# Mutating a nanobody against a HigA family antidote protein

The target is a HigA family addiction module antidote protein from unclassified Candidatus Rokubacteria, possibly a single domain of it.

Target sequence: MKPRHPIHPGEILLEEFLRPAGLHQRQLAAKLGWTAAKLNELVKGKRGVTADSALDLAKALGTSPELWMNLQMMWDLRRAEIRRKAS

Starting nanobody, numbered sequentially: QVQLVESGGGLVQAGDSLRLSCAASGRTTRIYAMGWFRQALGKEREFVAVISAGGYFTYYTDSVKGRFTISRDNAKNTVYLQMNSLKPEDTAVYYCARARRPFVENGSQEEQYNYWGQGTQVTVSS

Predicted complex (target, then binder):
Amino acid sequence: MKPRHPIHPGEILLEEFLRPAGLHQRQLAAKLGWTAAKLNELVKGKRGVTADSALDLAKALGTSPELWMNLQMMWDLRRAEIRRKAS
Amino acid sequence: QVQLVESGGGLVQAGDSLRLSCAASGRTTRIYAMGWFRQALGKEREFVAVISAGGYFTYYTDSVKGRFTISRDNAKNTVYLQMNSLKPEDTAVYYCARARRPFVENGSQEEQYNYWGQGTQVTVSS
């Protein structure tokens, strides 16, 4: 279930769900009930996945909400590790 | 519909490598997860590996971890299984399968797949 290395949830959304299906962000945002800006920020890695967003994504995409929360957790942990190694 | 055709099977010695290919014809498979299963003589078909539509997720049965690698080339509508360090117990007919969804959280369950290839024989002699 885990990706081969930590990746932002927005990259997973783009590369596993949008791009293969030819689904435009605007179409998904409408399905989610999100603004286009909110979805674009997630896809670009400028916004994380909250529990509420994970539930919305799970319903719209047919995944578990835990998929999205686990991706966010692994990303946050990786970012913290990098930060702690930088002086 | 879609036809899946496996190739690259054959007879090899223990320790050898083989690369299986699964070419899809008809409808594209790029929006679906793709899996490999195998069936040894007299046994039930078992899960080997699965790769998500975008290729970011892979999952393997324990007995092949570190030896087998699943990959895909969506431009060619093709899925591969690189099999290294082959053992006699890897002897089986290998089947390619297309999942119903781009991502399957438990890819080991056959009901998650709706198209299957005819299989290619892999035989590993000691």

All structures and binding effects here are computed, not measured.

## Design 1: p.Gly54Thr, p.Tyr56Arg, p.Pro102Gly

In the binder's CDR2, the Gly54 backbone hydrogen-bonds to target Glu16. Tyr56 lies against target Ile7, Glu11, Ile12, Glu15 and Glu16, hydrogen-bonding to Glu11 and, through its backbone, Glu16. CDR3's Pro102 grazes Glu16.

Following these mutations, the modelled complex is less stable, so the starting design remains the incumbent, the best so far and the base for the next design. No reliable pose emerges, leaving the cause open.

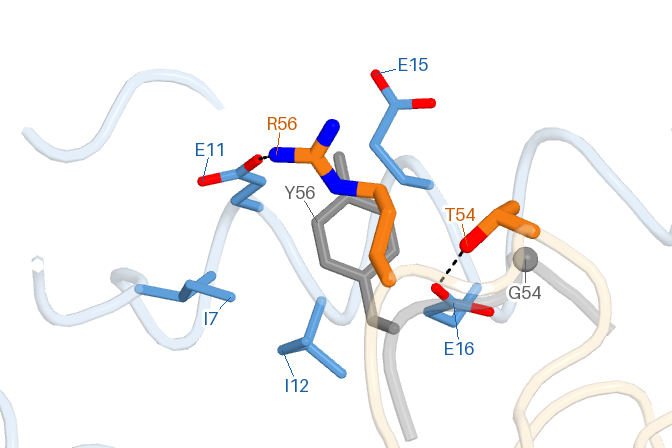
Binder p.Tyr56Arg and p.Gly54Thr near target Glu11, Glu15 and Glu16, with old side chains gray, new ones orange and target residues blue. Dashes in these pictures mark polar contacts in a single prediction; the discussion ignores those that don't recur across predictions.

## Design 2: p.Tyr56Ala, p.Arg101Ala

Binder Tyr56 covers the target patch from Ile7 to Glu16, while CDR3's Arg101 brushes target Leu61 and Gly62.

This pair is predicted to be highly detrimental to binding. The pose is uncertain. Losing the broad aromatic ring is a plausible cause, though neither mutation is isolated.

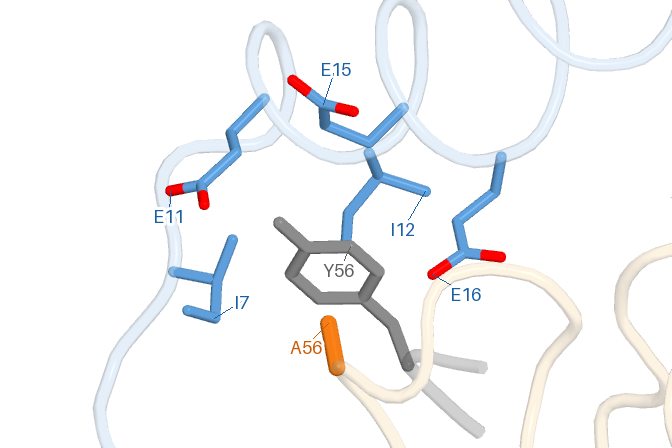
Binder p.Tyr56Ala with target Ile7, Glu11, Ile12, Glu15 and Glu16.

## Design 3: p.Tyr56Leu, p.Pro102Asn, p.Phe103Glu

Binder Tyr56 spans its usual patch, Pro102 skims target Glu16, and CDR3's Phe103 rests on target Phe17 and Leu67.

These mutations raise predicted affinity, and all enter the incumbent. Leu56 retains packing on target Glu15 and Glu16, plus the backbone bond. Asn102 hydrogen-bonds to the side chain and backbone of target Glu16 and meets Phe17. Glu103 lies against target Leu67 and takes over from binder Glu105 in bonding to target Ser64, while binder Arg101 settles on target Thr63. The new polar contacts may outweigh the lost aromatic packing.

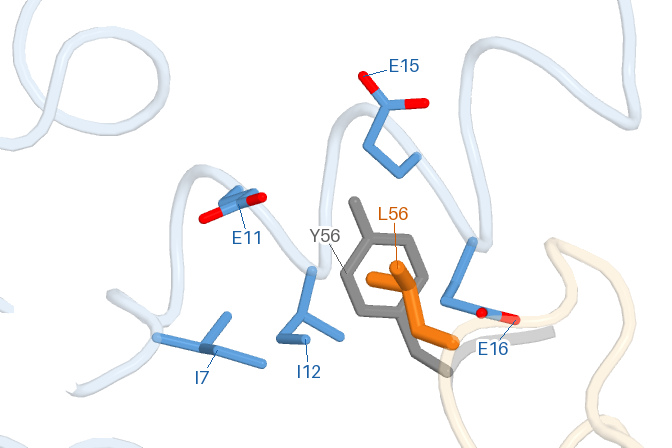
Binder p.Tyr56Leu with target Ile7, Glu11, Ile12, Glu15 and Glu16.

## Design 4: p.Gly55Asn

Binder Gly55, in CDR2, offers a backbone hydrogen bond to target Glu16.

Predicted binding is far worse than the incumbent's, and the model finds no convincing pose. The loop may need glycine's small size or backbone freedom to wrap around the glutamate.

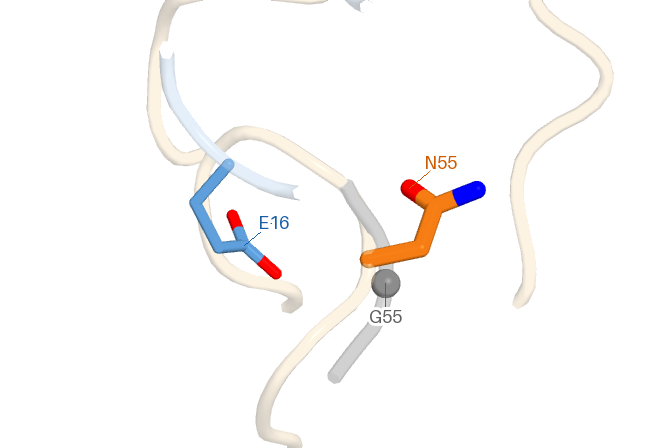
Binder p.Gly55Asn laid onto the earlier pose, beside target Glu16.

## Design 5: p.Leu56Tyr, p.Thr58Ile

Binder Leu56 touches target Glu15 and Glu16; Thr58, also in CDR2, has no lasting target contact.

With both mutations, recognition of the target is expected to improve, making this the incumbent. Tyr56 again reaches target Ile7, Glu11 and Ile12 and hydrogen-bonds to Glu11. Binder Arg30 gains a bond to the backbone of target Pro20, while binder Arg101 leaves target Thr63. Ile58 makes no steady contact, so tyrosine's reach is the likelier explanation, although it is not tested alone.

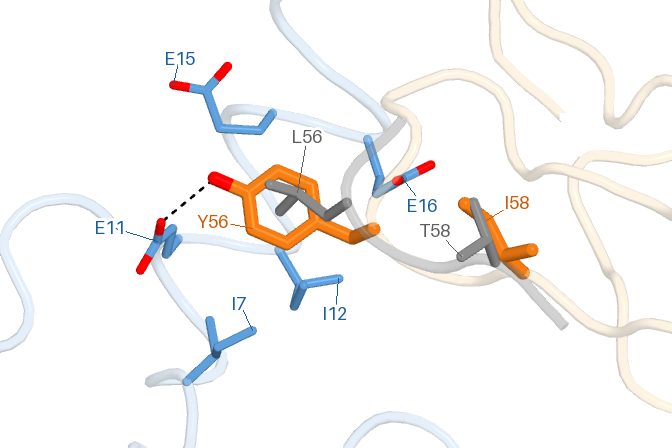
Binder p.Leu56Tyr and p.Thr58Ile with target Ile7, Glu11, Ile12, Glu15 and Glu16.

## Design 6: p.Asn102Pro, p.Gln112Glu

Binder Asn102 hydrogen-bonds to target Glu16 and touches Phe17. CDR3's Gln112 has no stable contact.

Applied to the incumbent, the pair strongly disfavors binding in the model. Pro102 keeps the Phe17 contact but cannot donate hydrogen bonds, and Glu112 remains unengaged. The lost bonds may matter, as may extra negative charge facing an acidic site.

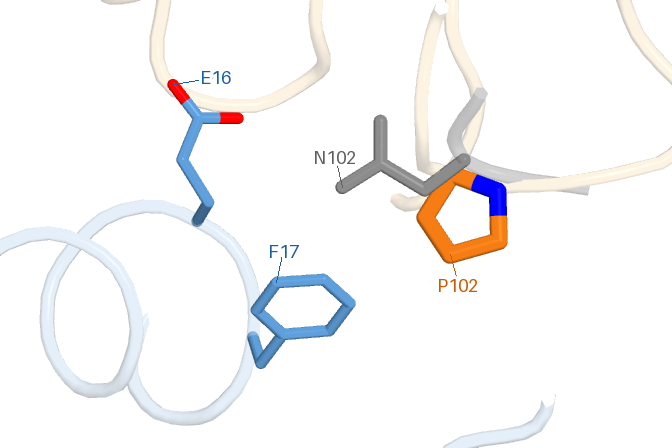
Binder p.Asn102Pro with target Glu16 and Phe17.

## Design 7: p.Asn102Pro, p.Gln109Arg, p.Glu111Asp

Binder Asn102 engages target Glu16 and Phe17, whereas CDR3's Gln109 and Glu111 touch nothing consistently.

Following these mutations, the modelled complex is about equally stable, and the incumbent stays. Pro102 now meets target Phe17, Gly62 and Thr63; Arg109 and Asp111 make no steady contact. Binder Arg101 and Glu103 add packing on target Ser64 and Thr63 respectively, while binder Arg30 loses its bond to target Pro20 and Ile31 its packing there. The extra CDR3 packing may compensate, so proline alone need not explain design 6.

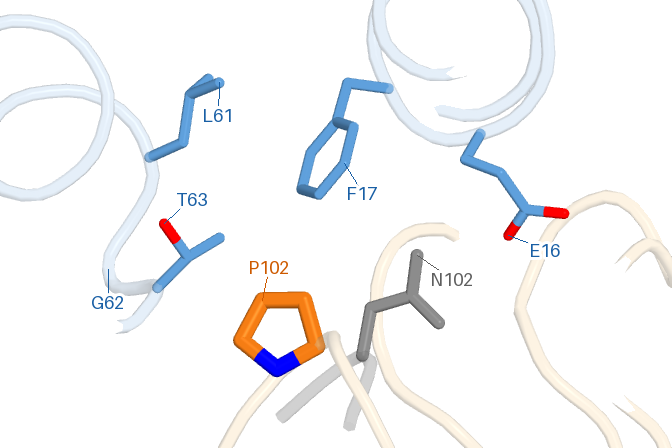
Binder p.Asn102Pro with target Glu16, Phe17, Leu61, Gly62 and Thr63.

## Design 8: p.Ala53His, p.Asn102Arg

Binder Ala53, in CDR2, sits against target Pro20 and bonds to Glu16 through its backbone. Asn102 also bonds to that glutamate.

These mutations are predicted to harm binding severely. His53 keeps target Pro20 and Arg102 reaches target Phe17 and Ala21, but neither bonds to Glu16. Binder Glu105 picks up target Ser64 and Leu67, while CDR1 contacts dwindle. The larger side chains probably disturb the fit around Glu16.

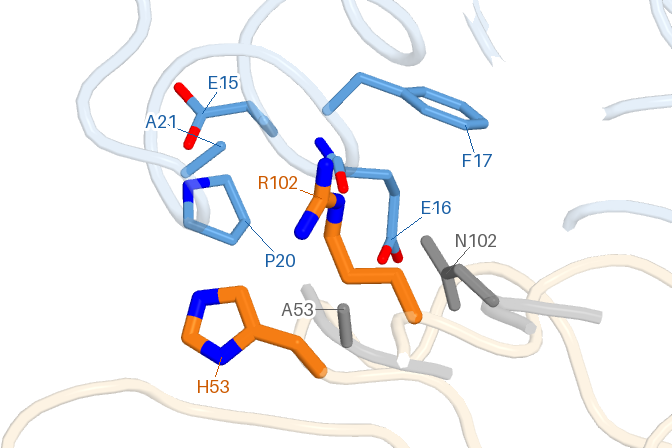
Binder p.Asn102Arg and p.Ala53His with target Glu16, Phe17, Pro20 and Ala21.

## Design 9: p.Ala53Pro, p.Gly54Ser, p.Asn102Leu

Binder Ala53, Gly54 and Asn102 all hydrogen-bond to target Glu16, the first two through their backbones.

The combination sharply lowers predicted affinity and yields no dependable pose. Proline has no backbone NH and leucine no polar side chain, so Glu16 may be left short of donors.

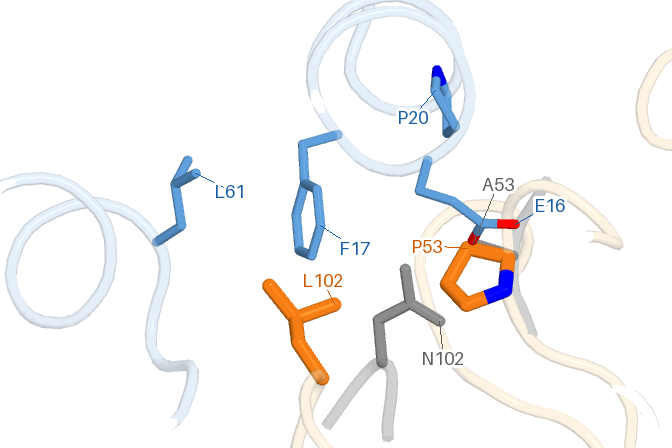
Binder p.Asn102Leu and p.Ala53Pro laid onto the earlier pose, near target Glu16, Phe17 and Pro20.

## Design 10: p.Ala53Val, p.Tyr56Ala

Binder Ala53 touches target Pro20, and Tyr56 covers the patch around target Ile12; both backbones bond to Glu16.

Computed binding falls far below the incumbent's. The pose shifts, although both backbone bonds survive and Val53 still meets Pro20. Ala56 touches only Glu16. As in design 2, losing the ring is a likely contributor, but valine's bulk may count too.

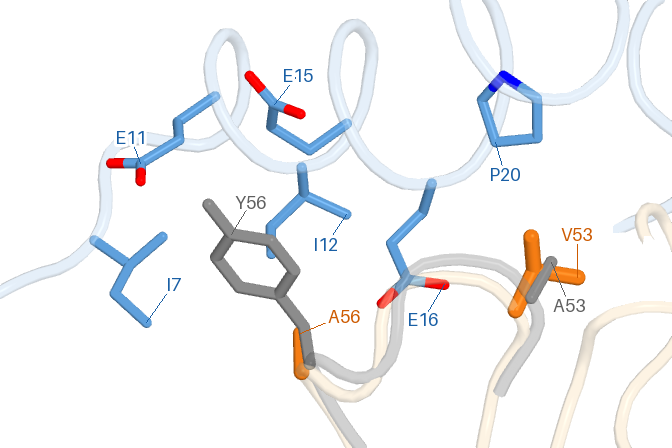
Binder p.Tyr56Ala and p.Ala53Val with target Glu11, Ile12, Glu16 and Pro20.

## Design 11: p.Ser52Leu, p.Gly55Val, p.Tyr56Asp

In the binder's CDR2, Ser52 and the backbones of Gly55 and Tyr56 hydrogen-bond to target Glu16, with the ring lying across the neighboring patch.

Should these mutations be made, recognition is expected to deteriorate greatly. No pose is trustworthy. Each is suspect: leucine removes a hydroxyl, valine may crowd the loop, and aspartate brings negative charge toward the target's glutamates.

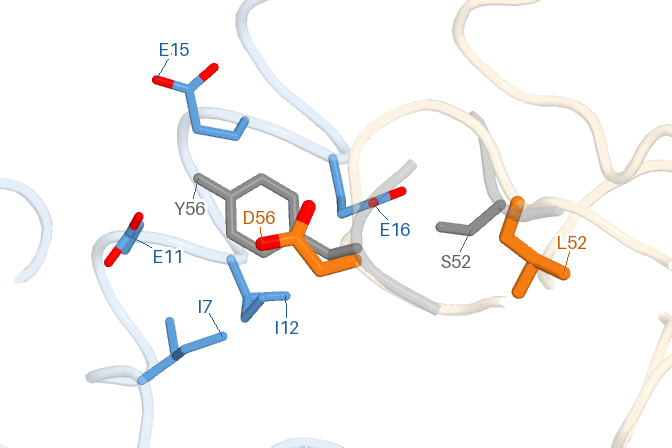
Binder p.Tyr56Asp and p.Ser52Leu laid onto the earlier pose, near target Glu11, Glu15 and Glu16.

## Design 12: p.Ile31Leu, p.Ser52Asp, p.Asn102Ile

Binder Ile31, in CDR1, rests on target Pro20 and Ala21, while Ser52 and Asn102 hydrogen-bond to target Glu16.

Applied to the incumbent, this set heavily disfavors predicted binding, and the pose is unresolved. Asp52 would probably repel Glu16, and the Ile102 side chain cannot hydrogen-bond to it.

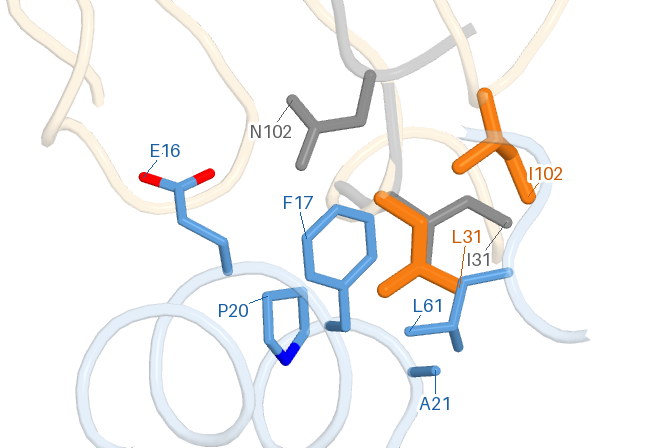
Binder p.Ile31Leu and p.Asn102Ile laid onto the earlier pose, near target Glu16, Phe17, Pro20 and Ala21.

## Design 13: p.Ile31Leu, p.Asn102Phe

Binder Ile31 contacts target Pro20 and Ala21; Asn102 bonds to target Glu16 beside Phe17.

Following this pair, the modelled complex is less stable. Leu31 preserves the old contacts. Phe102 lies against target Glu16, Phe17 and Leu67 without hydrogen bonds, and binder Phe57 reaches target Met1, Lys2 and Pro3. Here the added packing apparently fails to replace asparagine's bonds, though Leu31 may contribute.

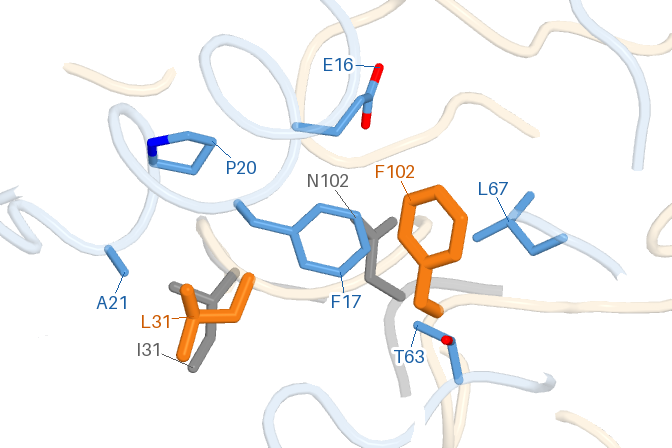
Binder p.Asn102Phe and p.Ile31Leu with target Glu16, Phe17, Pro20, Ala21 and Leu67.

## Design 14: p.Gln109Gly

Binder Gln109, in CDR3, has no persistent contact with the target.

This mutation is predicted to benefit binding and joins the incumbent. Gly109 makes no steady contact either, so contacts do not explain the gain. Glycine might let CDR3 adopt its bound shape more easily.

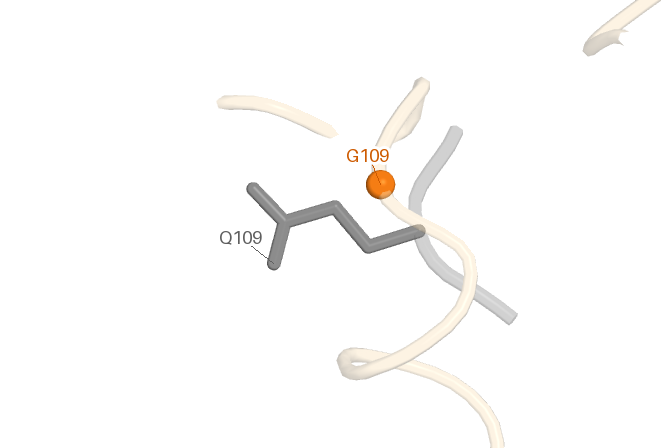
Binder p.Gln109Gly, with no target residue close enough to be drawn.

## Design 15: p.Arg30Gly, p.Glu103Phe, p.Gln112Glu

Binder Arg30, in CDR1, touches target Pro20 and bonds to its backbone. Glu103 bonds to target Ser64 and rests on Leu67. Gln112 is unengaged.

Together these mutations greatly lower predicted affinity. Gly30 only grazes Pro20, and Glu112 has no steady contact. Phe103 meets target Phe17, Thr63 and Leu67 but gives up Ser64, and binder Asn102 loses its bond to the Glu16 side chain. New contacts from binder Phe57 to target Glu16 and binder Arg101 to target Gly62 seem insufficient to compensate.

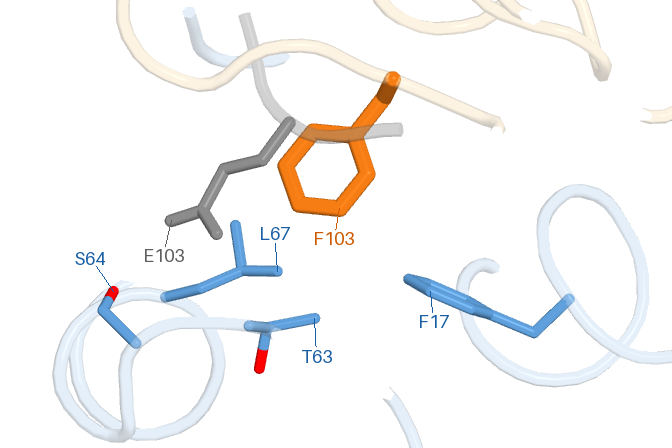
Binder p.Glu103Phe with target Phe17, Thr63, Ser64 and Leu67.

## Design 16: p.Glu103Phe

Binder Glu103 hydrogen-bonds to both the side chain and backbone of target Ser64, next to Leu67.

Predicted binding is far worse than the incumbent's, so this mutation could by itself account for design 15. Phe103 again trades Ser64 for packing on target Phe17, Thr63 and Leu67, and binder Asn102 again loses the Glu16 side chain. CDR1 packing thins, though binder Phe57 and Arg101 gain contacts. Glutamate probably both anchors CDR3 and helps position Asn102.

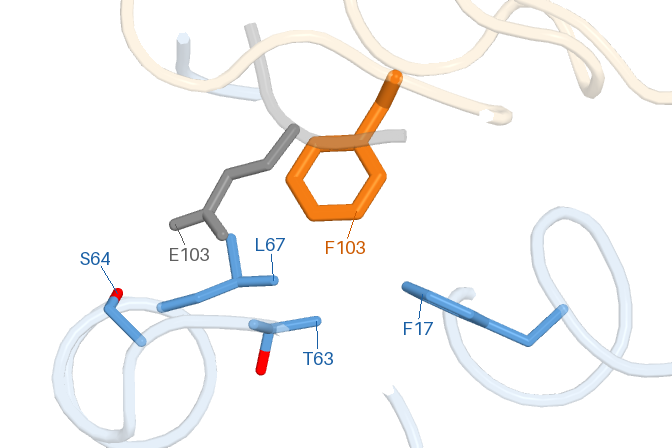
Binder p.Glu103Phe alone, with target Phe17, Thr63, Ser64 and Leu67.

## Design 17: p.Arg30Gly

Binder Arg30 lies against target Pro20 and hydrogen-bonds to its backbone.

With this mutation, recognition is expected to continue essentially unaltered, and the incumbent stays. Gly30 scarcely reaches Pro20, while binder Ile31, Phe57 and Glu103 add packing on target Phe17, Glu16 and Ser64 respectively. Arginine's bond appears dispensable, perhaps because these contacts offset it.

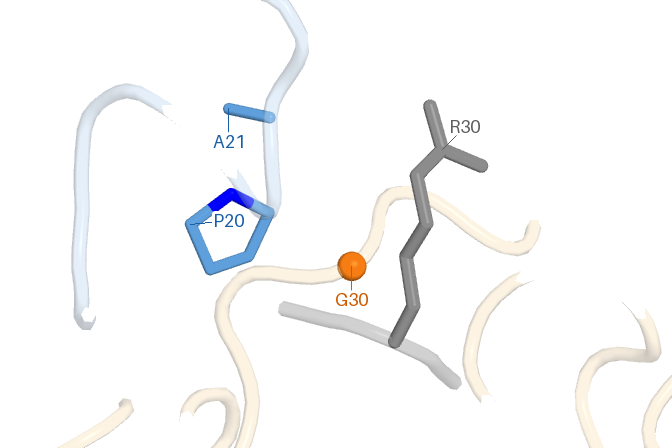
Binder p.Arg30Gly with target Pro20 and Ala21.

## What the target wants from a binder

Design 14 is the best overall, carrying p.Thr58Ile, p.Pro102Asn, p.Phe103Glu and p.Gln109Gly. It is predicted to bind far better than the start, with a confidently modelled interface.

Final sequence: QVQLVESGGGLVQAGDSLRLSCAASGRTTRIYAMGWFRQALGKEREFVAVISAGGYFIYYTDSVKGRFTISRDNAKNTVYLQMNSLKPEDTAVYYCARARRNEVENGSGEEQYNYWGQGTQVTVSS

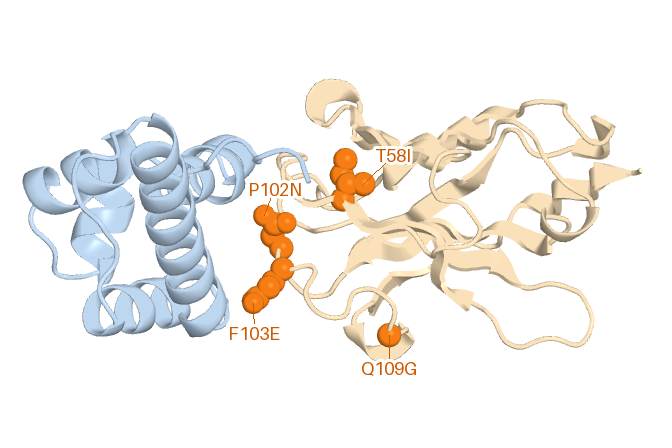
The final complex, with the target pale blue, the binder pale orange and side chains that differ from the start as orange spheres.

The predictions favor surrounding target Glu16 with hydrogen-bond donors: binder Ser52, the backbone from Ala53 to Tyr56, and Asn102. Binder positions 52 to 55 appear best kept small, although only Gly55 is tested alone. At binder position 56, tyrosine suits the mixed patch, laying its ring across target Ile7 and Ile12 while bonding to Glu11; leucine is workable but reaches less. Binder Phe57 adds packing on target Ile12, and Ile31 supplies a nonpolar contact with target Pro20 and Ala21.

In CDR3, the model prefers a compact donor at 102, though proline is tolerated in one setting, and an acceptor, glutamate, at 103 for target Ser64. Glycine at 109 helps indirectly, and Arg30 is optional.

The predictions argue against bulk in the CDR2 turn, acidic residues beside the target's glutamates, trimming Tyr56 to alanine, and exchanging the hydrogen bonds of binder Asn102 and Glu103 for large hydrophobic side chains.